Shaping a nanobody against a Stage 0 sporulation protein A homolog

The target, a Stage 0 sporulation protein A homolog from Bacillota, or possibly one domain of it: MRILIAEDDLGSRVYMQHFLKCFGECDLTADGIETVDAFLMAWEEGEPYDLICLDIMMPKLDGLKVLKIIRDLEKKDRLKKISRQPSL

The starting nanobody: QVQLVESGGGLVQAGGSLRLSCAASGRTFRTNSMAWFRQAPGKEREFVAAVYVGPITEYADSVKGRFTISRDNAKNTVFLQMNSLKPEDTAVYYCAAYTYQSSGGPFIRYDYWGQGTQVTVSS

Structure prediction before any mutation:
Amino acid sequence: MRILIAEDDLGSRVYMQHFLKCFGECDLTADGIETVDAFLMAWEEGEPYDLICLDIMMPKLDGLKVLKIIRDLEKKDRLKKISRQPSL
Amino acid sequence: QVQLVESGGGLVQAGGSLRLSCAASGRTFRTNSMAWFRQAPGKEREFVAAVYVGPITEYADSVKGRFTISRDNAKNTVFLQMNSLKPEDTAVYYCAAYTYQSSGGPFIRYDYWGQGTQVTVSS
């Protein structure tokens, strides 16, 4: 299982990684640009993320814009929709 | 080693247009995304626009519909077409480019920044 954790706060990011590492490999991103780049790189590699956790508290390039990009690509592929706020 | 050089800044009247360019120089250089940021005096640097692989673009709400970002991958150049300029758009504009390490370790971004170009919009 491949997991993307998008969170700008270091403490929250490490906490979420600790919680989710038992379900799969986690990639960590700190802003919206990094998150979209990570998503697209995984897509181009043929190994898209199974779970994407977006923090609503990312103030720059907010998670809503990232989610819109992901949803637009979802029309072409079977990428699952991810909650805007993680349930940790 | 990569250098980013911005150009196209200057003084323009409100309602006018400017086109910014940012060229990567040095070795052959492939980026994942390129972006424009701006910083007005006494304010934090803020996001303006980004262009990703697969000609996906993003814009700050304050510039959406007025600014257009584009890139020429063959030249590693990003452009920002700025129309309907307002005095509030006055800032130093910075070009950014992003690359990533994929050597089996943590996901790591490398940021490259230009020196900035001044845009001044008079009323």
């Amino acid at each position: 299982m491949r997991i993307l954790i998008a969170e700008d706060d270091l403490g929250s990011r490490v906490y979420m990684q600790h919680f989710l590492k038992c379900f799969g490999e986690c990639d960590l991103t700190a802003d919206g640009i990094e998150t979209v780049d990570a998503f697209l790189m995984a897509w181009e590699e043929g190994e898209p993320y199974d779970l994407i956790c977006l923090d609503i508290m990312m103030p720059k390039l907010d998670g809503l814009k990232v989610l819109k990009i992901i949803r637009d690509l979802e029309k072409k592929d079977r990428l699952k929709k991810i909650s805007r706020q993680p349930s940790l | 080693q990569v250098q980013l050089v911005e150009s196209g800044g200057g003084l323009v009247q409100a309602g006018g247009s400017l086109r910014l360019s940012c060229a990567a120089s040095g070795r052959t250089f492939r980026t994942n995304s390129m972006a424009w940021f701006r910083q007005a005096p006494g304010k934090e640097r803020e996001f303006v626009a980004a262009v990703y692989v697969g000609p996906i673009t993003e814009y700050a709400d304050s510039v959406k519909g007025r600014f257009t970002i584009s890139r020429d991958n063959a030249k590693n150049t990003v452009f920002l077409q700025m129309n309907s300029l307002k005095p509030e758009d006055t800032a130093v504009y910075y070009c950014a480019a992003y690359t990533y390490q994929s050597s089996g370790g943590p996901f790591i971004r490398y940021d490259y920044w230009g020196q900035g170009t001044q845009v001044t919009v008079s009323s």

The site was mostly helical. The target offered a hydrophobic patch of Ile33, Val36, Leu40, Met41, Leu61 and Ile69, along with the acids Asp31, Glu34 and Asp37 and the basic Lys60, Lys65 and Lys68. The nanobody met it with its three binding loops, CDR1 to CDR3, and part of its framework. Numbering runs sequentially along each chain and follows no antibody scheme. All structures and outcomes here were computed predictions, untested by experiment.

Each round made one substitution in the working design, meaning the best design up to that point. The opening round changed serine 33 to threonine in CDR1, and the variant ranked worse. The binder's Ser33 had made a hydrogen bond to the target's Asp37. Threonine kept that bond and also touched the target's Ile33, but the binder's Asn32, Tyr100 and Phe107 lost contact with the target's Met41, Glu34 and Asp27, respectively. The extra methyl group may have crowded a tight spot and nudged the neighboring residues away.

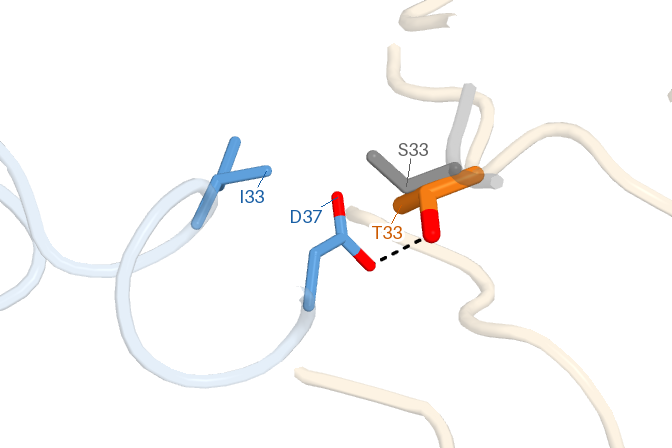
Serine 33 to threonine near the target's Ile33 and Asp37, with the old side chain in gray, the new one in orange and target residues in blue. Dashes in these pictures mark polar contacts in a single prediction; the text goes by what most predictions agree on, which may be fewer bonds.

With serine back in place, changing glycine 105 to glutamine in CDR3 left the ranking about level. Glycine had no lasting contact, and glutamine only grazed the target's Glu25, Cys26 and Asp27, while the binder's Tyr100 slipped off the target's Glu34. So light a touch at the rim apparently added little, and glycine stayed.

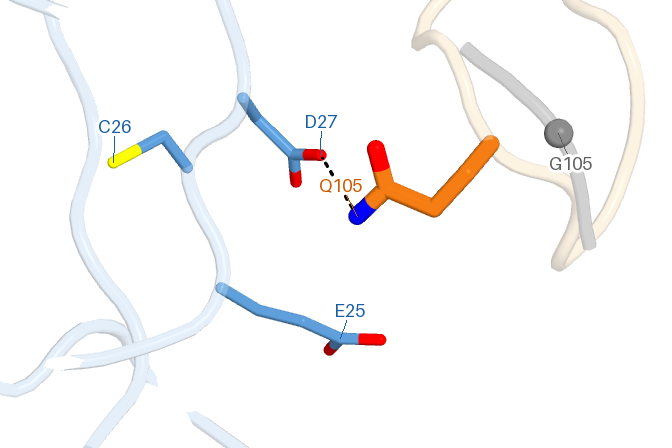
Glycine 105 to glutamine, with the target's Glu25, Cys26 and Asp27.

The next round took serine 33 to histidine, which was expected to give a far weaker binder. Where serine had bonded to the target's Asp37, there was now no reliable bound arrangement to inspect. Histidine can form hydrogen bonds too, so the likelier trouble was fitting a whole ring into a space that suited a small hydroxyl.

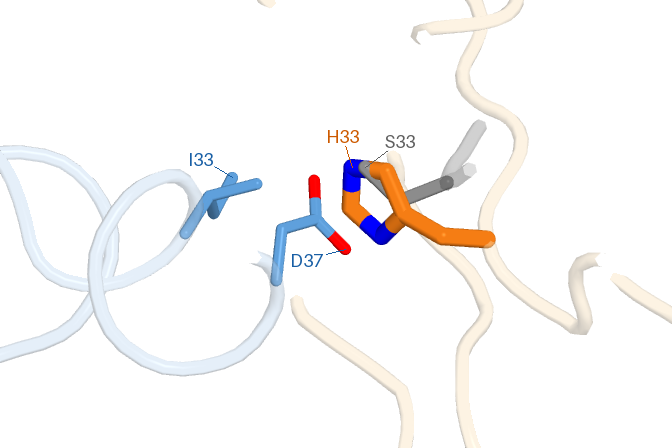
Serine 33 to histidine, beside the target's Ile33 and Asp37.

In CDR3, phenylalanine 107 to glycine ranked far worse. The ring had rested against the target's Asp27, Thr29, Ala38 and Met41, and the variant could not be placed on the target with confidence. Glycine both removes a side chain and frees the backbone, so the lost contacts need not have been the cause. A floppier CDR3 was a plausible explanation.

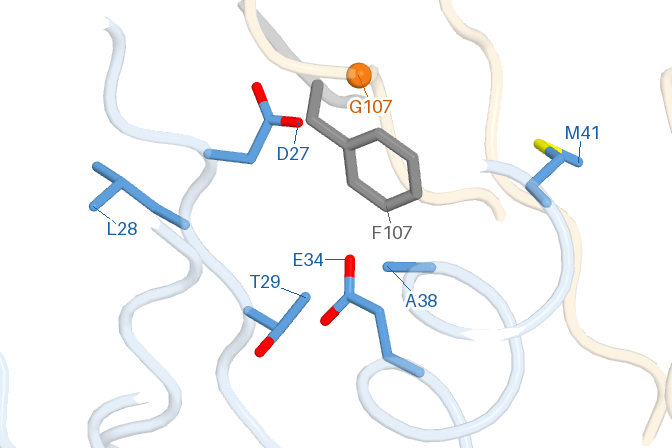
Phenylalanine 107 to glycine, with target residues including Asp27, Thr29, Ala38 and Met41.

Shortening isoleucine 56 to valine in CDR2 made no real difference to the ranking. Isoleucine had leaned on the target's Leu40 and Ile69, whereas valine met its Leu73. One hydrophobic contact seemed to serve about as well as another here, and the starting sequence remained the working design.

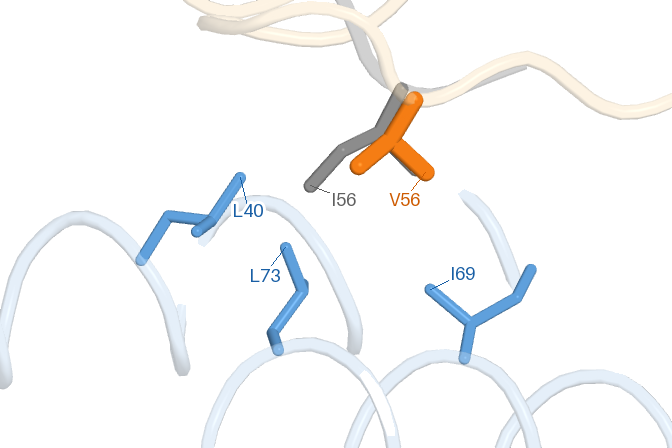
Isoleucine 56 to valine, near the target's Leu40, Ile69 and Leu73.

Also in CDR2, tyrosine 52 to valine was expected to make a weaker binder. Tyrosine had stretched across the target's Ile33, Val36, Asp37 and Leu40, and of these valine reached only Val36. The binder's framework residues Phe37 and Phe47 picked up the target's Lys60, but its Ile56 and Tyr100 let go of the target's Leu40 and Glu34. Valine was probably too short to cover this face of the helix.

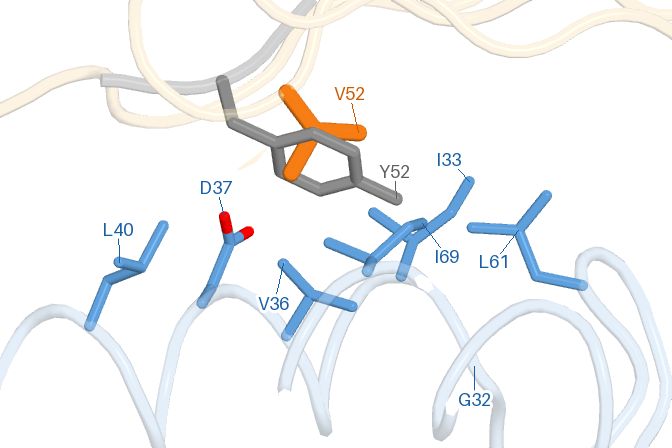
Tyrosine 52 to valine, with target residues including Ile33, Val36, Asp37 and Leu40.

Changing tyrosine 52 to aspartate ranked far worse and yielded no trustworthy complex. In the earlier arrangement, aspartate would have put a negative charge among the target's Ile33, Val36 and Leu40, close to its Asp37. Stripping water from a charge is costly, especially beside another acid, and this probably compounded the loss of the ring.

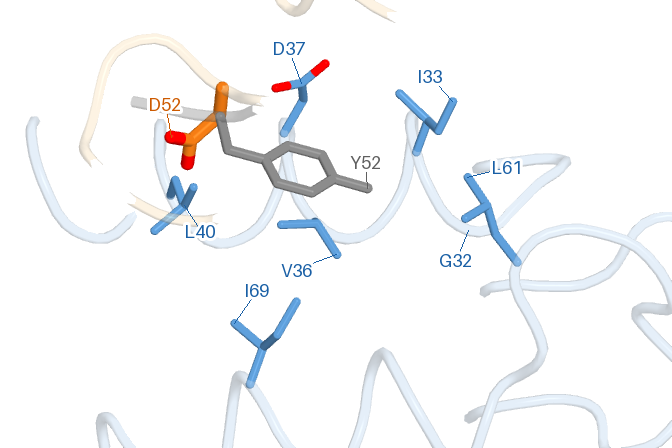
Tyrosine 52 to aspartate, overlaid on the earlier design's pose, with target residues including Ile33, Val36, Asp37 and Leu40.

Changing tyrosine 52 to phenylalanine ranked better. The ring kept its contacts with the target's Ile33, Val36, Asp37 and Leu40 and added Leu61. The binder's Phe37 and Phe47 settled against the target's Lys60, although that lysine now lay near the binder's likewise positive Arg109, and the binder's Ala50 lost the target's Ile33. Taken together, the substitutions here suggested a hydrophobic pocket that suited a large ring, preferably without a polar tip. The Phe52 variant became the working design.

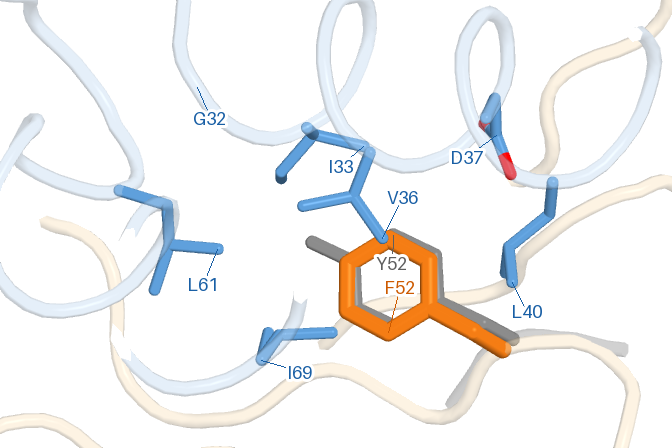
Tyrosine 52 to phenylalanine, with target residues including Ile33, Val36, Leu40 and Leu61.

On that background, aspartate 111 to threonine in CDR3 gave what was expected to be a weaker binder. Aspartate had only brushed the target's Lys60, and threonine made no persistent contact. Elsewhere the binder's Tyr59 and Tyr98 gained hydrogen bonds and its Arg109 moved clear of that lysine, but Arg109 lost its salt bridge to the target's Asp31, and Tyr100 lost the target's Glu34. The aspartate may have acted indirectly, by helping to position CDR3, and it was retained.

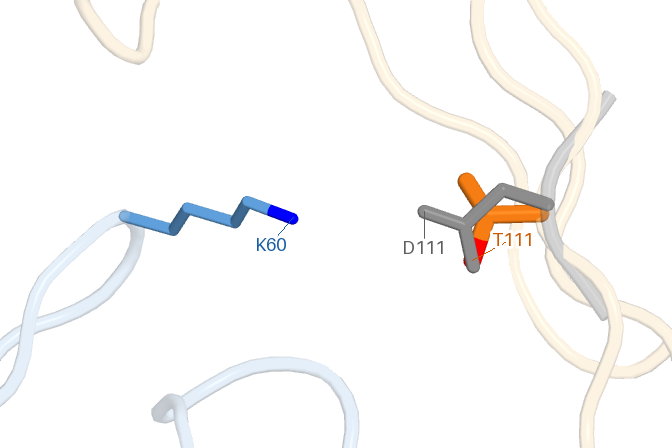
Aspartate 111 to threonine, beside the target's Lys60.

The ranking hardly moved for serine 102 to glutamate, also in CDR3. Serine had skimmed the target's Met41 and Glu45, while glutamate found no regular partner. The new charge presumably sat in water, where it mattered little, and the substitution was not kept.

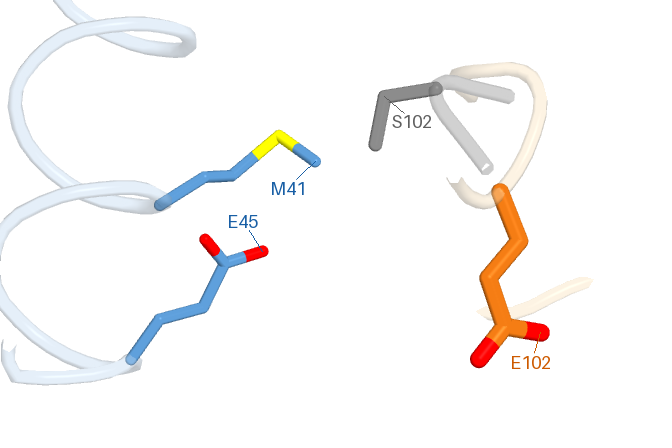
Serine 102 to glutamate, near the target's Met41 and Glu45.

Next came tyrosine 98 to alanine, and a far weaker binder was expected. This CDR3 tyrosine had pressed against the target's Ile33, and without it no dependable binding geometry emerged. Its direct contact looked modest for so large an effect. The ring may have completed the aromatic enclosure around that isoleucine while also bracing its own loop.

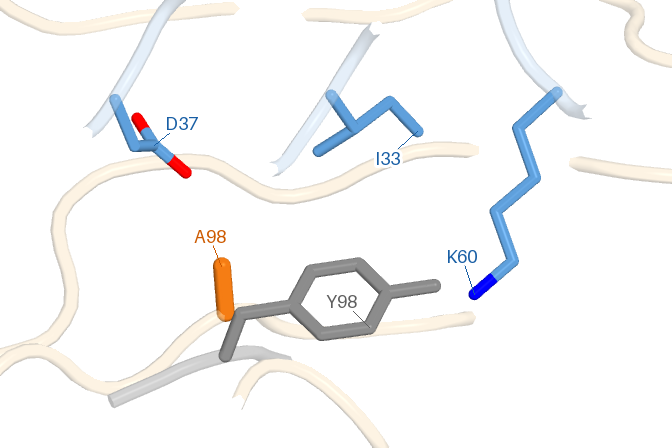
Tyrosine 98 to alanine, with the target's Ile33, Asp37 and Lys60.

Back in CDR2, valine 53 to histidine ranked about the same as the working design. Valine had lightly touched the target's Leu40, and histidine did likewise while just reaching Glu44. There seemed to be room for a ring at this edge, but little for it to hold.

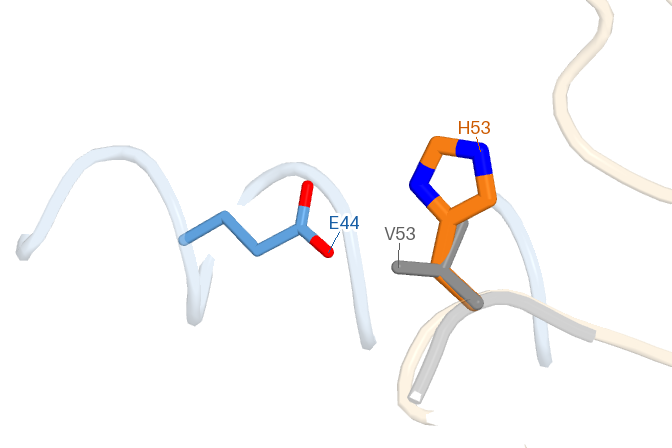
Valine 53 to histidine, near the target's Glu44.

For valine 53 to glutamate, predicted binding was again essentially unchanged. The faint contact with the target's Leu40 persisted, and the binder's Asn32 lost the target's Met41. An acid was thus tolerated right next to position 52, probably because this side chain was more exposed. Valine stayed.

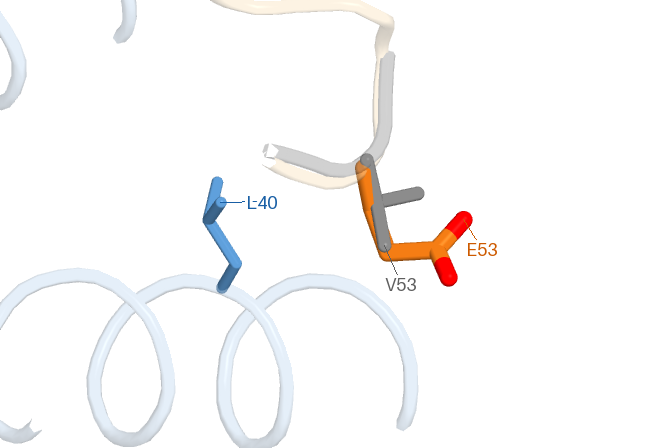
Valine 53 to glutamate, beside the target's Leu40.

At the far end of CDR2, tyrosine 59 to threonine ranked neither better nor worse to any clear degree. Both residues made only glancing contact with the target's Lys65. When this position had formed a hydrogen bond to that lysine in other designs, it had used its backbone, which may explain the indifference to the side chain. Tyrosine was left in place.

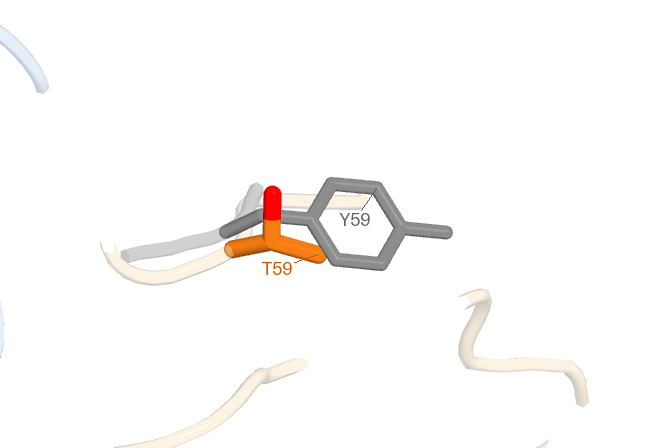
Tyrosine 59 to threonine, with no target residue near enough to be drawn.

The following round changed phenylalanine 107 to valine, and the ranking held about steady. Valine kept none of the ring's contacts with the target's Asp27, Thr29, Glu34, Ala38 and Met41. However, the binder's Arg109 and Asp111 gained salt bridges to the target's Glu34 and Lys60, and the backbone of its Tyr59 bonded to the target's Lys65. Those gains may have offset the loss, and a branched valine may have preserved a loop shape that glycine could not. The working design kept Phe107.

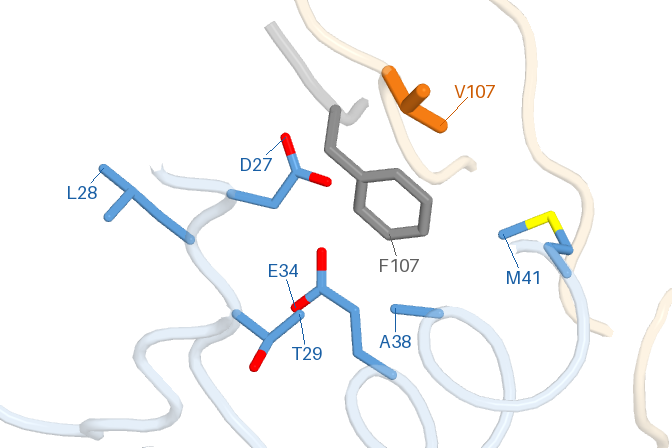
Phenylalanine 107 to valine, with target residues including Asp27, Thr29, Glu34, Ala38 and Met41.

Farther along CDR3, arginine 109 to tyrosine ranked worse. Tyrosine still lay against the target's Glu34 and removed the like-charge pairing with Lys60, but it gave up the salt bridge to Asp31. New polar contacts formed elsewhere, while the binder's Phe47, Phe52 and Tyr100 lost touch with the target's Ile33, Asp37 and Glu34, respectively. A positive charge facing the target's acids was apparently worth the nearby repulsion.

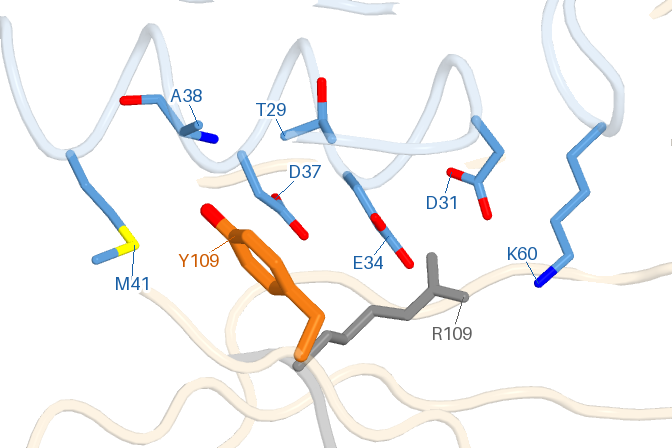
Arginine 109 to tyrosine, with target residues including Asp31, Glu34 and Lys60.

With tyrosine 100 to arginine, in the same loop, the design was expected to be a much weaker binder. Tyrosine had covered the target's Glu34, Asp37 and Met41 and hydrogen-bonded to Asp37. Arginine kept Met41 but paired with the target's Glu45, coming near its positively charged Arg2. The binder's Asn32 and Phe52 also lost the target's Asp37. Nearby acids did not guarantee a home for a positive charge, and this one seemed to be drawn away from the center of the site.

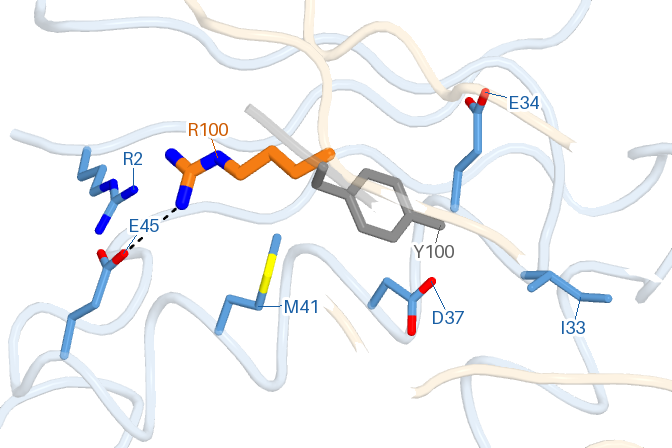
Tyrosine 100 to arginine, with target residues including Arg2, Asp37, Met41 and Glu45.

With tyrosine 100 to methionine, a stronger binder was expected. Methionine gave up the hydrogen bond but lay along the target's Glu34, Asp37 and Met41 and added Ala38. The binder's Arg109 gained a salt bridge to the target's Asp37, and the backbone of its Tyr59 bonded to the target's Lys65. Against that, the binder's Asn32, Phe47 and Phe52 shed some contact, and its Lys64 came near the target's Lys68. A flexible, uncharged chain probably followed the helix more closely while leaving room for arginine to reach the acid. Met100 was carried forward.

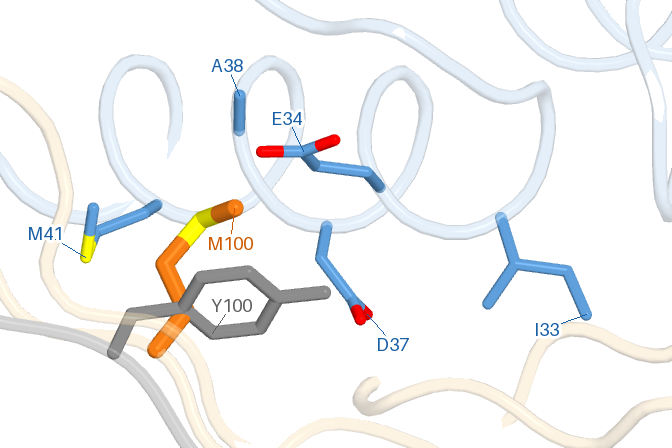
Tyrosine 100 to methionine, with the target's Ile33, Glu34, Asp37, Ala38 and Met41.

In this new working design, serine 33 to leucine ranked far worse. Leucine's side chain could not replace the hydrogen bond to the target's Asp37, and no convincing bound structure was found. Along with threonine and histidine, it pointed to a position with little room for anything larger than serine.

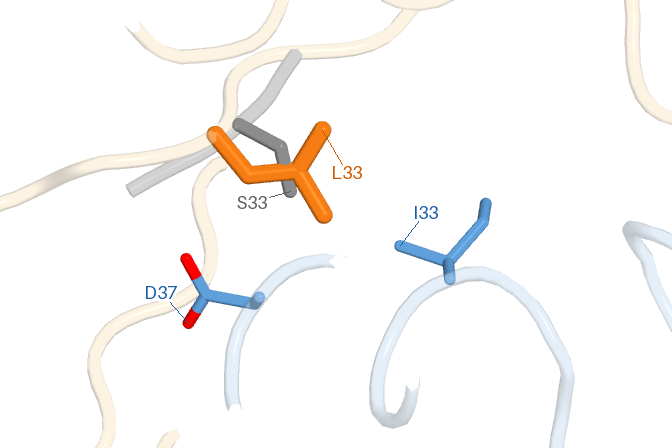
Serine 33 to leucine, beside the target's Ile33 and Asp37.

The best design overall therefore carried tyrosine 52 to phenylalanine and tyrosine 100 to methionine. It ranked far better than the starting nanobody, and its interface was predicted with confidence.

Its sequence was: QVQLVESGGGLVQAGGSLRLSCAASGRTFRTNSMAWFRQAPGKEREFVAAVFVGPITEYADSVKGRFTISRDNAKNTVFLQMNSLKPEDTAVYYCAAYTMQSSGGPFIRYDYWGQGTQVTVSS

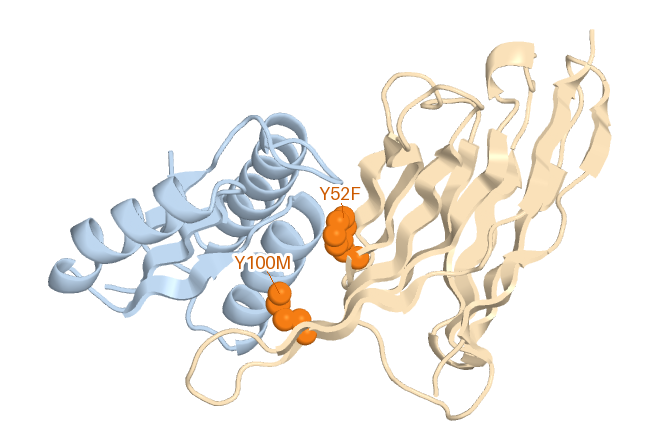
The whole final complex, with the target in pale blue, the binder in pale orange and the substituted Phe52 and Met100 as orange spheres.

What did this target want from a binder? The predictions favored close hydrophobic cover of its helix from Ile33 to Met41. On the binder, that meant a nonpolar aromatic ring at position 52, a flexible, uncharged side chain at 100 and the tyrosine retained at 98. They also favored a few well-placed polar groups, with a small serine at 33 and an arginine at 109 both engaging the target's Asp37 in the final design, and an aspartate at 111 facing its Lys60. The binder's framework Phe37 and Phe47 added packing, and its Glu58 and Asp61 paired with the target's Lys65, though none of these was varied.

The predictions disfavored extra bulk at binder position 33, a short or acidic residue at 52, alanine at 98, arginine at 100, and the substitutions that removed charge at 109 and 111. Position 107 accepted phenylalanine or valine but not glycine. Positions 53, 56, 59, 102 and 105 tolerated what was tried without benefit, and the predicted gains came from refining side chains already at the heart of the interface.